# Designing a minibinder for an Acinetobacter surface adhesin

The target is a surface-adhesin E family protein from the Acinetobacter calcoaceticus/baumannii complex.

Target sequence: MKILIFIASVLFSSWAFPADNWLQITNTTKSIFSFDPDNIDNVTYQGKSYIKTWIREEELNQAKGQEGKLNGNKTMILYYFDCANKQLAIKSATKYRNGEPVKGNSINLNYLKFNDVIPDTVADDFLTYSCAGR

Starting binder sequence: NSSVINPPISFVAQYDKNGDVIVTIDNTIIKAPADISKEELKELIREAIEEALEEHGEEFDEELFIDILFLLLGRDDDN

Computed backbone of the complex, before any changes:
Amino acid sequence: MKILIFIASVLFSSWAFPADNWLQITNTTKSIFSFDPDNIDNVTYQGKSYIKTWIREEELNQAKGQEGKLNGNKTMILYYFDCANKQLAIKSATKYRNGEPVKGNSINLNYLKFNDVIPDTVADDFLTYSCAGR
Amino acid sequence: NSSVINPPISFVAQYDKNGDVIVTIDNTIIKAPADISKEELKELIREAIEEALEEHGEEFDEELFIDILFLLLGRDDDN
């Protein structure tokens, strides 16, 4: 019988605990992908409703002996999802190296174009989690 | 270090669950193994971009667009 399980549950109380609300959605051999369910917004654009979601991509270390560790590269990607039609568009991406922004790009909203989400991809998981209950 | 672009073409960069790369540029789908070199993948992407842009005639920063795709794939630092 292990009391440690109950202690760990208590440690997640709301008392002054810094919240990391990022939940892992999926991963590849190169990266872990996460989202913040409290940072999903409905937006209206050209008379149509979309879901706006931030995806955090954290790169895995590829060096032998460093498996499972992050390499310090993080990319914040802003997706727009058309949940009804299962389409997405990428609004922006910003890369961070050890907490410092190093590169970023954005698409002008007037040029945002949607493509079909391909089944069984990481983006299909992003769509599923972002559109849940919507 | 950041920029805003106005691409006349649509795109998605995705992975399958095995880490294989899927890039869609307008009507062209590139599927490549996870271990494809950055140089090979960039050339495939550039060819698809140039084909798509033949119909548009706009000035467009292809290298900046390719940089965005590689950011999305987490491969911007690959050799």

Every structure and every effect on binding described here comes from a computer prediction, not from a measurement.

## The Asn6 loop, strand 2 and helix 2

The first variant has arginine in place of the binder's Asn6 and glutamine in place of Leu71. Per the model, this probably lowers affinity relative to the starting design, our baseline. Loop residue Asn6 rests against target Tyr111, while Leu71, in helix 2, leans on target Ala93 and Lys95. The variant cannot be placed reliably on the target. Added charge or the loss of a nonpolar side chain could each be responsible.

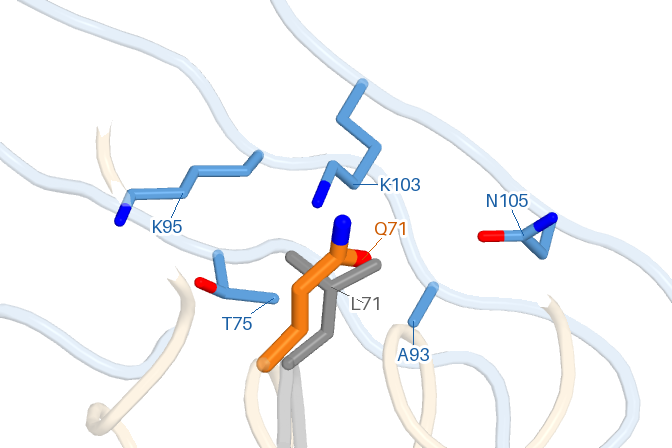
Glutamine in place of Leu71, overlaid on the baseline pose near target Ala93 and Lys95, with the old side chain gray, the new one orange and target residues blue. The close-ups each come from a single predicted structure, whose polar contacts are dashed; a bond that most other predictions lack is treated as absent in the text.

The variant with glutamine in place of Ile9 and phenylalanine in place of Tyr15 is predicted to bind worse. In the baseline, loop residue Ile9 only grazes target Lys113. Tyr15, in strand 2, lies against target Thr28 and Val122 and shares a backbone hydrogen bond with the latter. Phenylalanine removes just a hydroxyl, yet no dependable complex emerges, and we cannot tell which mutation matters.

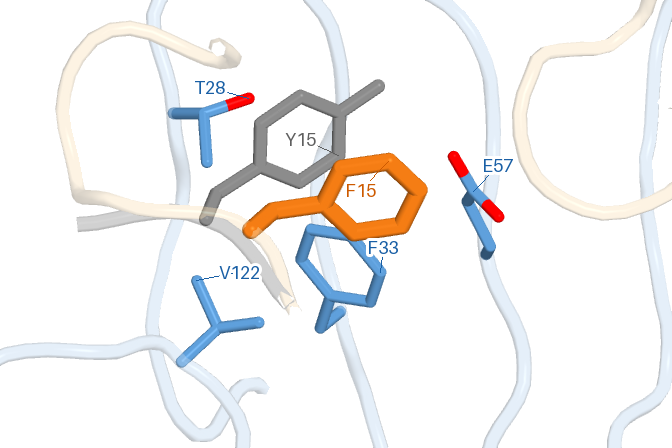
Phenylalanine in place of Tyr15, with target Thr28, Phe33, Glu57 and Val122.

Assuming the binder acquires only lysine in place of Asn6, the complex is expected to be less stable. The model again finds no convincing arrangement, and this time a single mutation is enough. With the arginine result, this suggests that a long, positive side chain fits poorly where the compact, neutral asparagine meets target Tyr111.

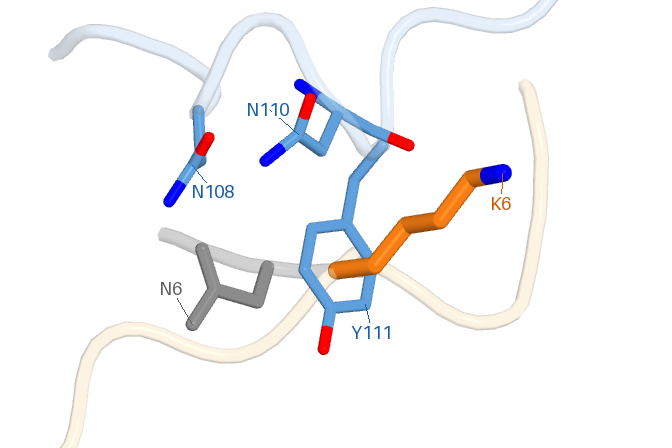
Lysine in place of Asn6, overlaid on the baseline pose near target Asn108, Asn110 and Tyr111.

Tyrosine in place of Asp26 with glycine in place of Leu72 is a probable impairment in the prediction. Asp26 is a loop residue with only slight contact to target Asn115, whereas Leu72 sits against the target's nonpolar Ile77 and Ile90. The variant's position on the target is uncertain. Glycine removes the side chain and tends to destabilize helices, making it the likelier cause, though it is not tested alone.

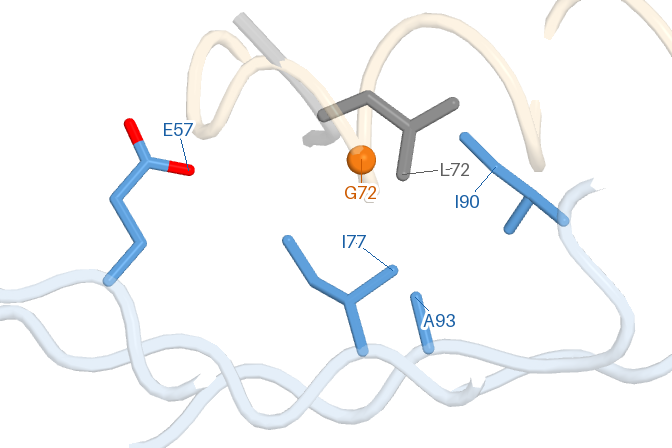
Glycine in place of Leu72, with target Glu57, Ile77, Ile90 and Ala93.

## The loops and strand 1

Computationally, the binder carrying glutamine in place of Asp26 binds comparably to the baseline. Like aspartate, glutamine merely brushes target Asn115, so the negative charge here appears dispensable. Elsewhere, binder Asp77 gains a salt bridge to target Arg97, and binder Gln14 loses its side-chain packing with target Ala123. The mutation is not kept.

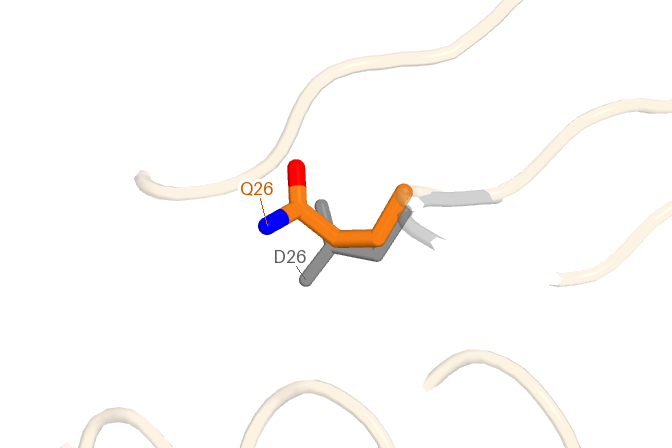
Glutamine in place of Asp26, with no target residue near enough to draw.

Incorporating isoleucine in place of Pro7 and valine in place of Ile49 is predicted to boost affinity, and this variant becomes the baseline. Position 7 meets target Ile107 before and after, while position 49, in helix 1, has no lasting contact either way. Binder Ser10 gains contact with target Asn115, and binder Ile5 loses contact with target Ile107. A branched nonpolar side chain may fit Ile107 better than the proline ring does, but an indirect effect of Val49 cannot be excluded.

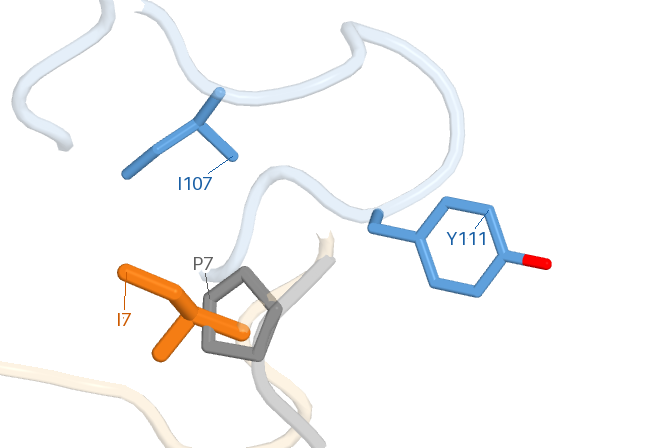
Isoleucine in place of Pro7, with target Ile107 and Tyr111.

Per the model, proline in place of Asp78 probably lowers affinity. Neither residue at this C-terminal loop position holds on to the target. The changes occur elsewhere: binder Asn1 loses its hydrogen bonds to target Val102 and Gly104, while binder Leu71 gains contact with Gly104. Proline may restrict the tail, or the lost negative charge may matter, but the contacts offer no direct explanation.

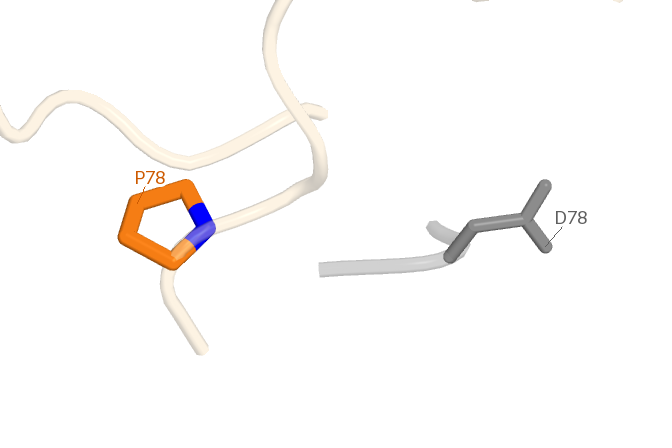
Proline in place of Asp78, with the old binder overlaid on the new pose and no target residue near enough to draw.

The variant with valine in place of Ile5 is predicted to bind better and becomes the baseline. Both residues pair with target Ser106 and Asn108 through backbone hydrogen bonds. Valine keeps the branching that favors a strand while shedding a carbon, which may ease the fit. Farther away, binder Tyr15 gains contact with target Lys30, and binder Arg75 no longer crowds that lysine's like charge, although binder Asn1 loses packing with target Val102.

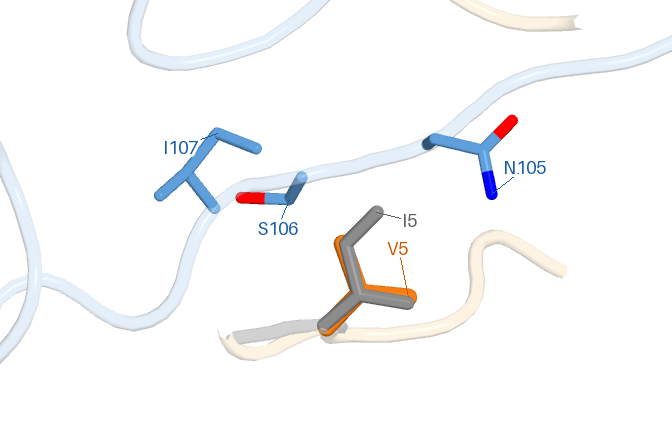
Valine in place of Ile5, with target Asn105, Ser106 and Ile107.

## Helix 2 and the binder's strands

Assuming the binder acquires phenylalanine in place of Ile68 and lysine in place of Leu72, the modelled complex is far less stable. In the baseline, these helix 2 residues meet target Asn105 and the Ile77 and Ile90 pair, respectively. The variant has no trustworthy placement. Burying a charge against isoleucines is costly, and the larger ring at 68 may add crowding, so either could contribute.

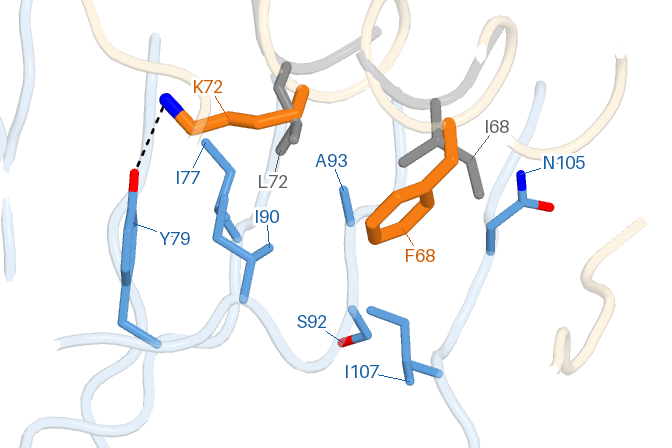
Lysine in place of Leu72 and phenylalanine in place of Ile68, with target Ile77, Ile90, Asn105 and Ile107.

Leucine in place of Gln14 with glutamate in place of Leu73 is predicted to be a severe impairment. Gln14, in strand 2, hydrogen-bonds to target Thr121 and the backbone of target Ala123, which a leucine side chain cannot do. Leu73, in helix 2, skims target Glu57, so glutamate could introduce repulsion. The model cannot settle on a complex, leaving both explanations open.

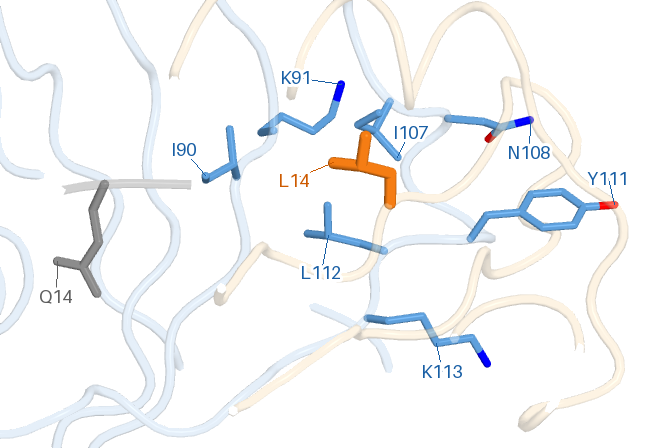
Leucine in place of Gln14, overlaid on the baseline pose, with target Ile90, Ile107, Tyr111 and Lys113 among the residues drawn.

Computationally, the binder carrying threonine in place of Ser3 and tryptophan in place of Ile29 binds about as well as the baseline. Thr3 loses serine's hydrogen bond to target Asn105, but keeps the backbone pairing with target Ser106 and adds pairing with target Gly104. Trp29, in strand 4, meets target Ile118 as isoleucine does. Contacts around target Asn115 reshuffle, and binder Val12 reaches target Ile90. Gains and losses may cancel, and neither mutation is kept.

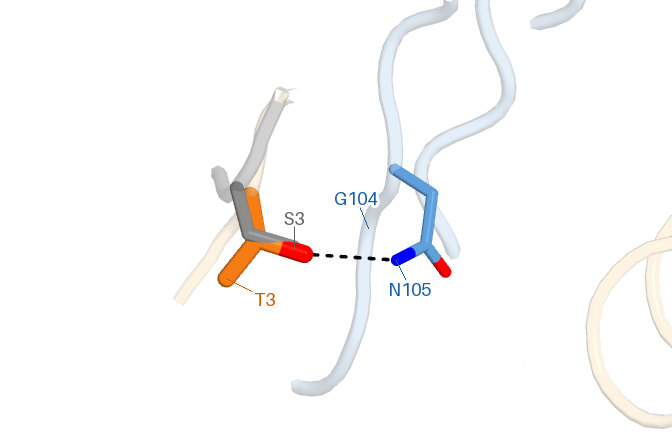
Threonine in place of Ser3, with target Gly104 and Asn105.

Incorporating serine in place of Asp67 and tryptophan in place of Arg75 is expected to boost affinity, and both enter the baseline. Asp67, in helix 2, has no regular partner, whereas Ser67 hydrogen-bonds to target Lys103. Position 75 exchanges a glancing contact with target Lys30 for one with target Lys95. Binder Asp77 also forms a salt bridge with Lys103, and binder Tyr15 reaches target Phe33. The new polar bonds and the removal of a positive charge near lysines may both help.

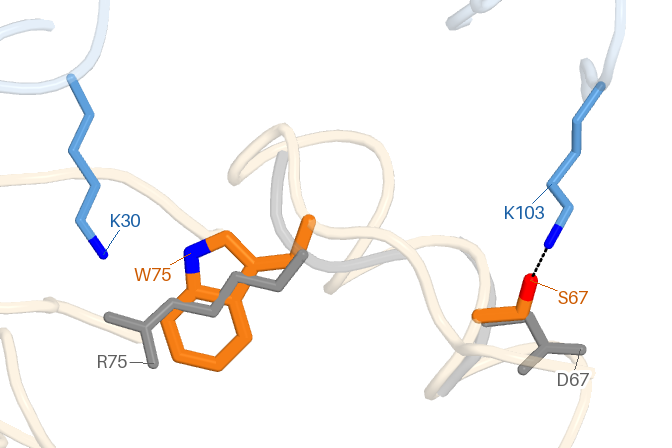
Serine in place of Asp67 and tryptophan in place of Arg75, with target Lys30 and Lys103.

Per the model, tyrosine in place of Asp16 with threonine in place of Leu64 probably lowers affinity. Tyr16, in strand 2, presses against target Asp120 and Thr121, which aspartate only approaches. Thr64, in helix 2, gives up leucine's faint contact with target Asn105. Binder Gln14 switches its hydrogen bonding from target Thr121 to the backbone of target Asp116 and Ile118, and binder Phe11 leaves target Ile90. More contact at one mutated site need not mean a better interface.

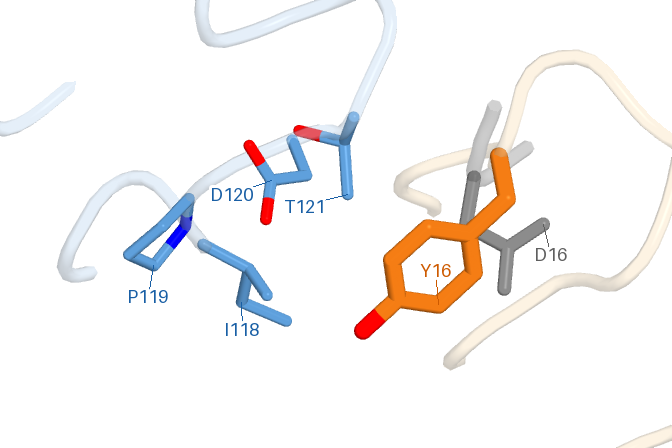
Tyrosine in place of Asp16, with target Ile118, Pro119, Asp120 and Thr121.

The variant with proline in place of Tyr15 is predicted to bind worse. Proline retains a backbone hydrogen bond to target Val122 and nestles against it, but loses the aromatic ring's contacts with target Thr28 and Phe33. Nearby, binder Lys17 loses its backbone bond to target Asp120. Proline lacks an amide hydrogen and fits strands poorly, so backbone distortion may compound the loss of the ring.

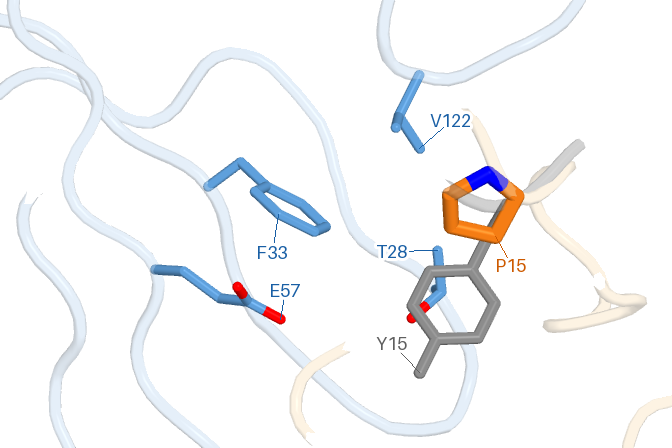
Proline in place of Tyr15, with target Thr28, Phe33, Glu57 and Val122.

Assuming the binder acquires glutamine in place of Ile68 and isoleucine in place of Leu72, the complex is predicted to be much less stable. Gln68 replaces packing against target Asn105 with a hydrogen bond. Ile72 still meets target Ile90 but no longer reaches target Ile77, and binder Phe11 loses Ile90. Leucine's particular shape may matter here, although every replacement of Leu72 comes with another mutation.

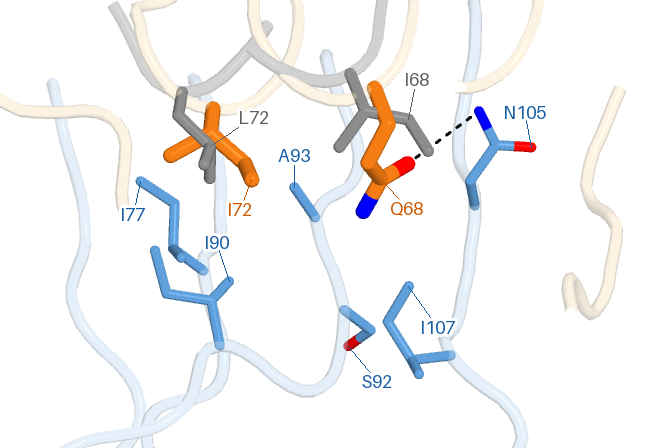
Isoleucine in place of Leu72 and glutamine in place of Ile68, with target Ile77, Ile90, Asn105 and Ile107.

## The N-terminal segment and helix 2

For asparagine in place of Ser2 with tyrosine in place of Val5, the prediction is a probable impairment. Asn2 loses serine's light touch on target Gly104. Tyr5 preserves the backbone bonds to target Ser106 and Asn108 and adds contact with target Asn105. These contacts do not explain the decline, though it fits the idea that position 5 prefers a small side chain.

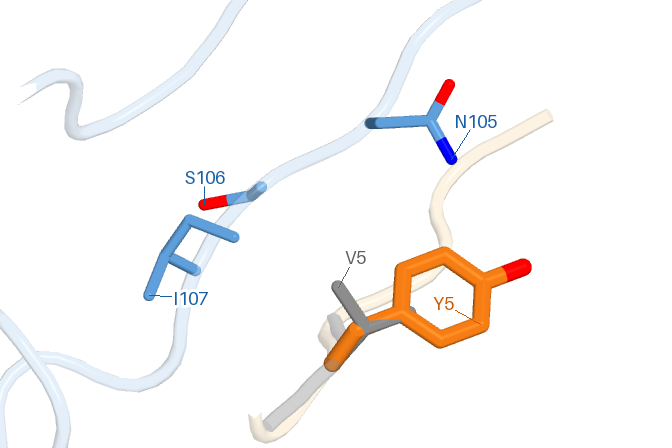
Tyrosine in place of Val5, with target Asn105, Ser106 and Ile107.

Computationally, the binder carrying leucine in place of both Ile7 and Ile9 binds far less favorably than the baseline. Leu7 still meets target Ile107, and Leu9 still only grazes target Lys113, so the contacts do not account for the drop. Leucine branches one carbon farther from the backbone than isoleucine, which might alter this loop's preferred shape.

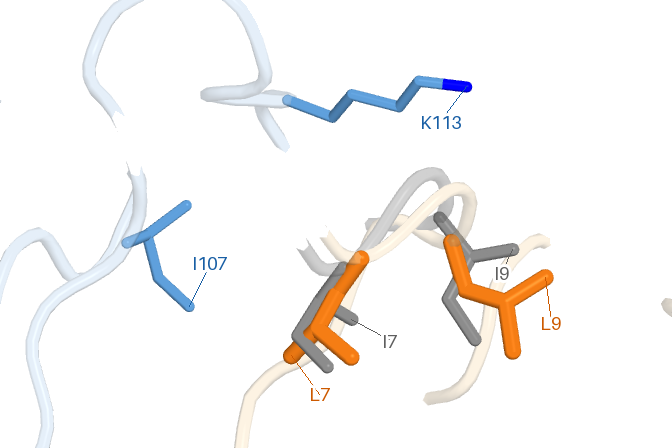
Leucine in place of Ile7 and Ile9, with target Ile107 and Lys113.

Incorporating threonine in place of Val4 and lysine in place of Val5 is predicted to reduce affinity sharply. In the baseline, Val4 lies against target Asn108, and Val5 pairs with the target backbone at Ser106 and Asn108. The variant yields no credible binding arrangement. Making both residues polar, one of them long and charged, may undermine the pairing of strand 1.

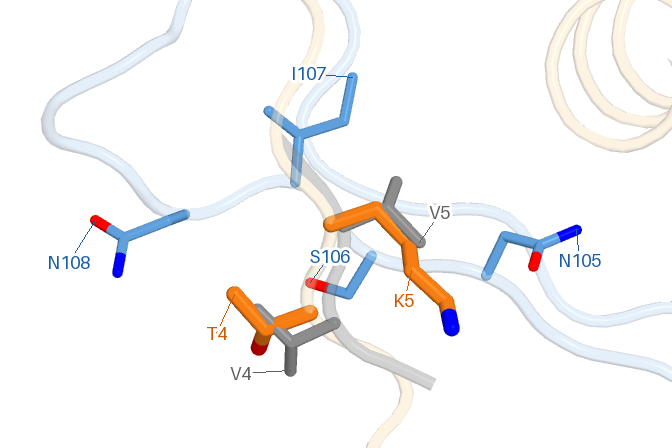
Threonine in place of Val4 and lysine in place of Val5, with target Asn105, Ser106, Ile107 and Asn108.

Per the model, valine in place of Ile9 with glutamate in place of Ile66 probably boosts affinity, and both are kept. Val9 remains at the fringe of target Lys113. Glu66, in helix 2, just reaches target Lys103, where isoleucine has no consistent contact, so charge attraction may help. The whole binder also shifts: its Gln14 trades a hydrogen bond to target Thr121 for one to the backbone of target Asp116, and its Val12 meets target Asn115. Similar changes accompany the less favorable Tyr16 and Pro15 variants, so they cannot alone explain the gain.

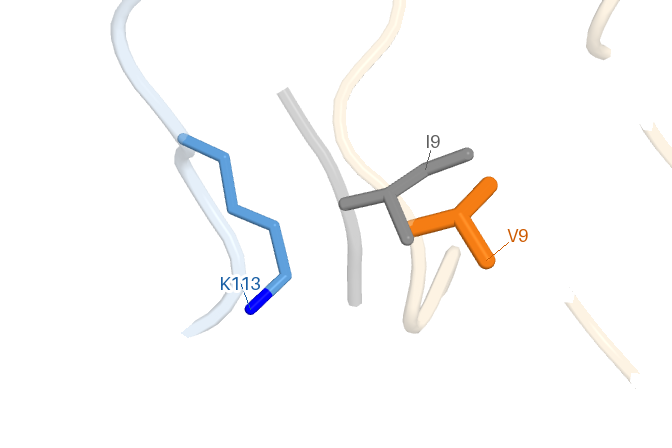
Valine in place of Ile9, with target Lys113.

## The whole interface

That variant is the best overall, with a confidently modelled interface and far better predicted binding than the starting design. It carries the new residues Val5, Ile7, Val9, Val49, Glu66, Ser67 and Trp75.

Final binder sequence: NSSVVNIPVSFVAQYDKNGDVIVTIDNTIIKAPADISKEELKELIREAVEEALEEHGEEFDEELFESILFLLLGWDDDN

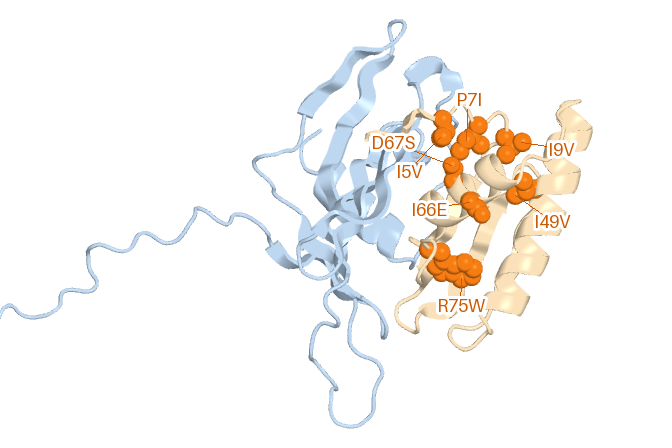
The final complex, with the target pale blue, the binder pale orange and side chains that differ from the start as orange spheres.

The predictions favor a binder whose first strand pairs with the target backbone at Ser106, with a small branched residue such as valine at position 5. They favor a compact, neutral Asn6 beside target Asn108 and Tyr111, and isoleucine at 7 against target Ile107. Valine or isoleucine appears to suit position 9.

In strand 2, binder Phe11 and Val12 cover target Ile90, Ile107 and Leu88. Position 14 seems to need a hydrogen-bonding side chain, with glutamine reaching the backbone of target Asp116 and Ile118. Tyr15 pairs with target Val122, and Lys17 forms a salt bridge with target Asp125.

Helix 2 supplies nonpolar side chains. In the final pose, binder Phe70 lies over target Ala93 to Lys95 and Lys103 to Asn105, and Leu71 meets target Ile90 and Ile107. Binder Ile68 and Leu72 are no longer prominent contacts, but every variant changing them fares worse. Near target Lys95, Arg97 and Lys103, the predictions favor acidic or neutral residues, with binder Asp76 forming salt bridges to Lys95 and Arg97.

The clearest things to avoid, judged from single mutations, are lysine at binder position 6 and proline at 15 or 78. Paired mutations also caution against bulk or charge at 5, leucine at both 7 and 9, loss of Gln14, and replacing the leucines of helix 2.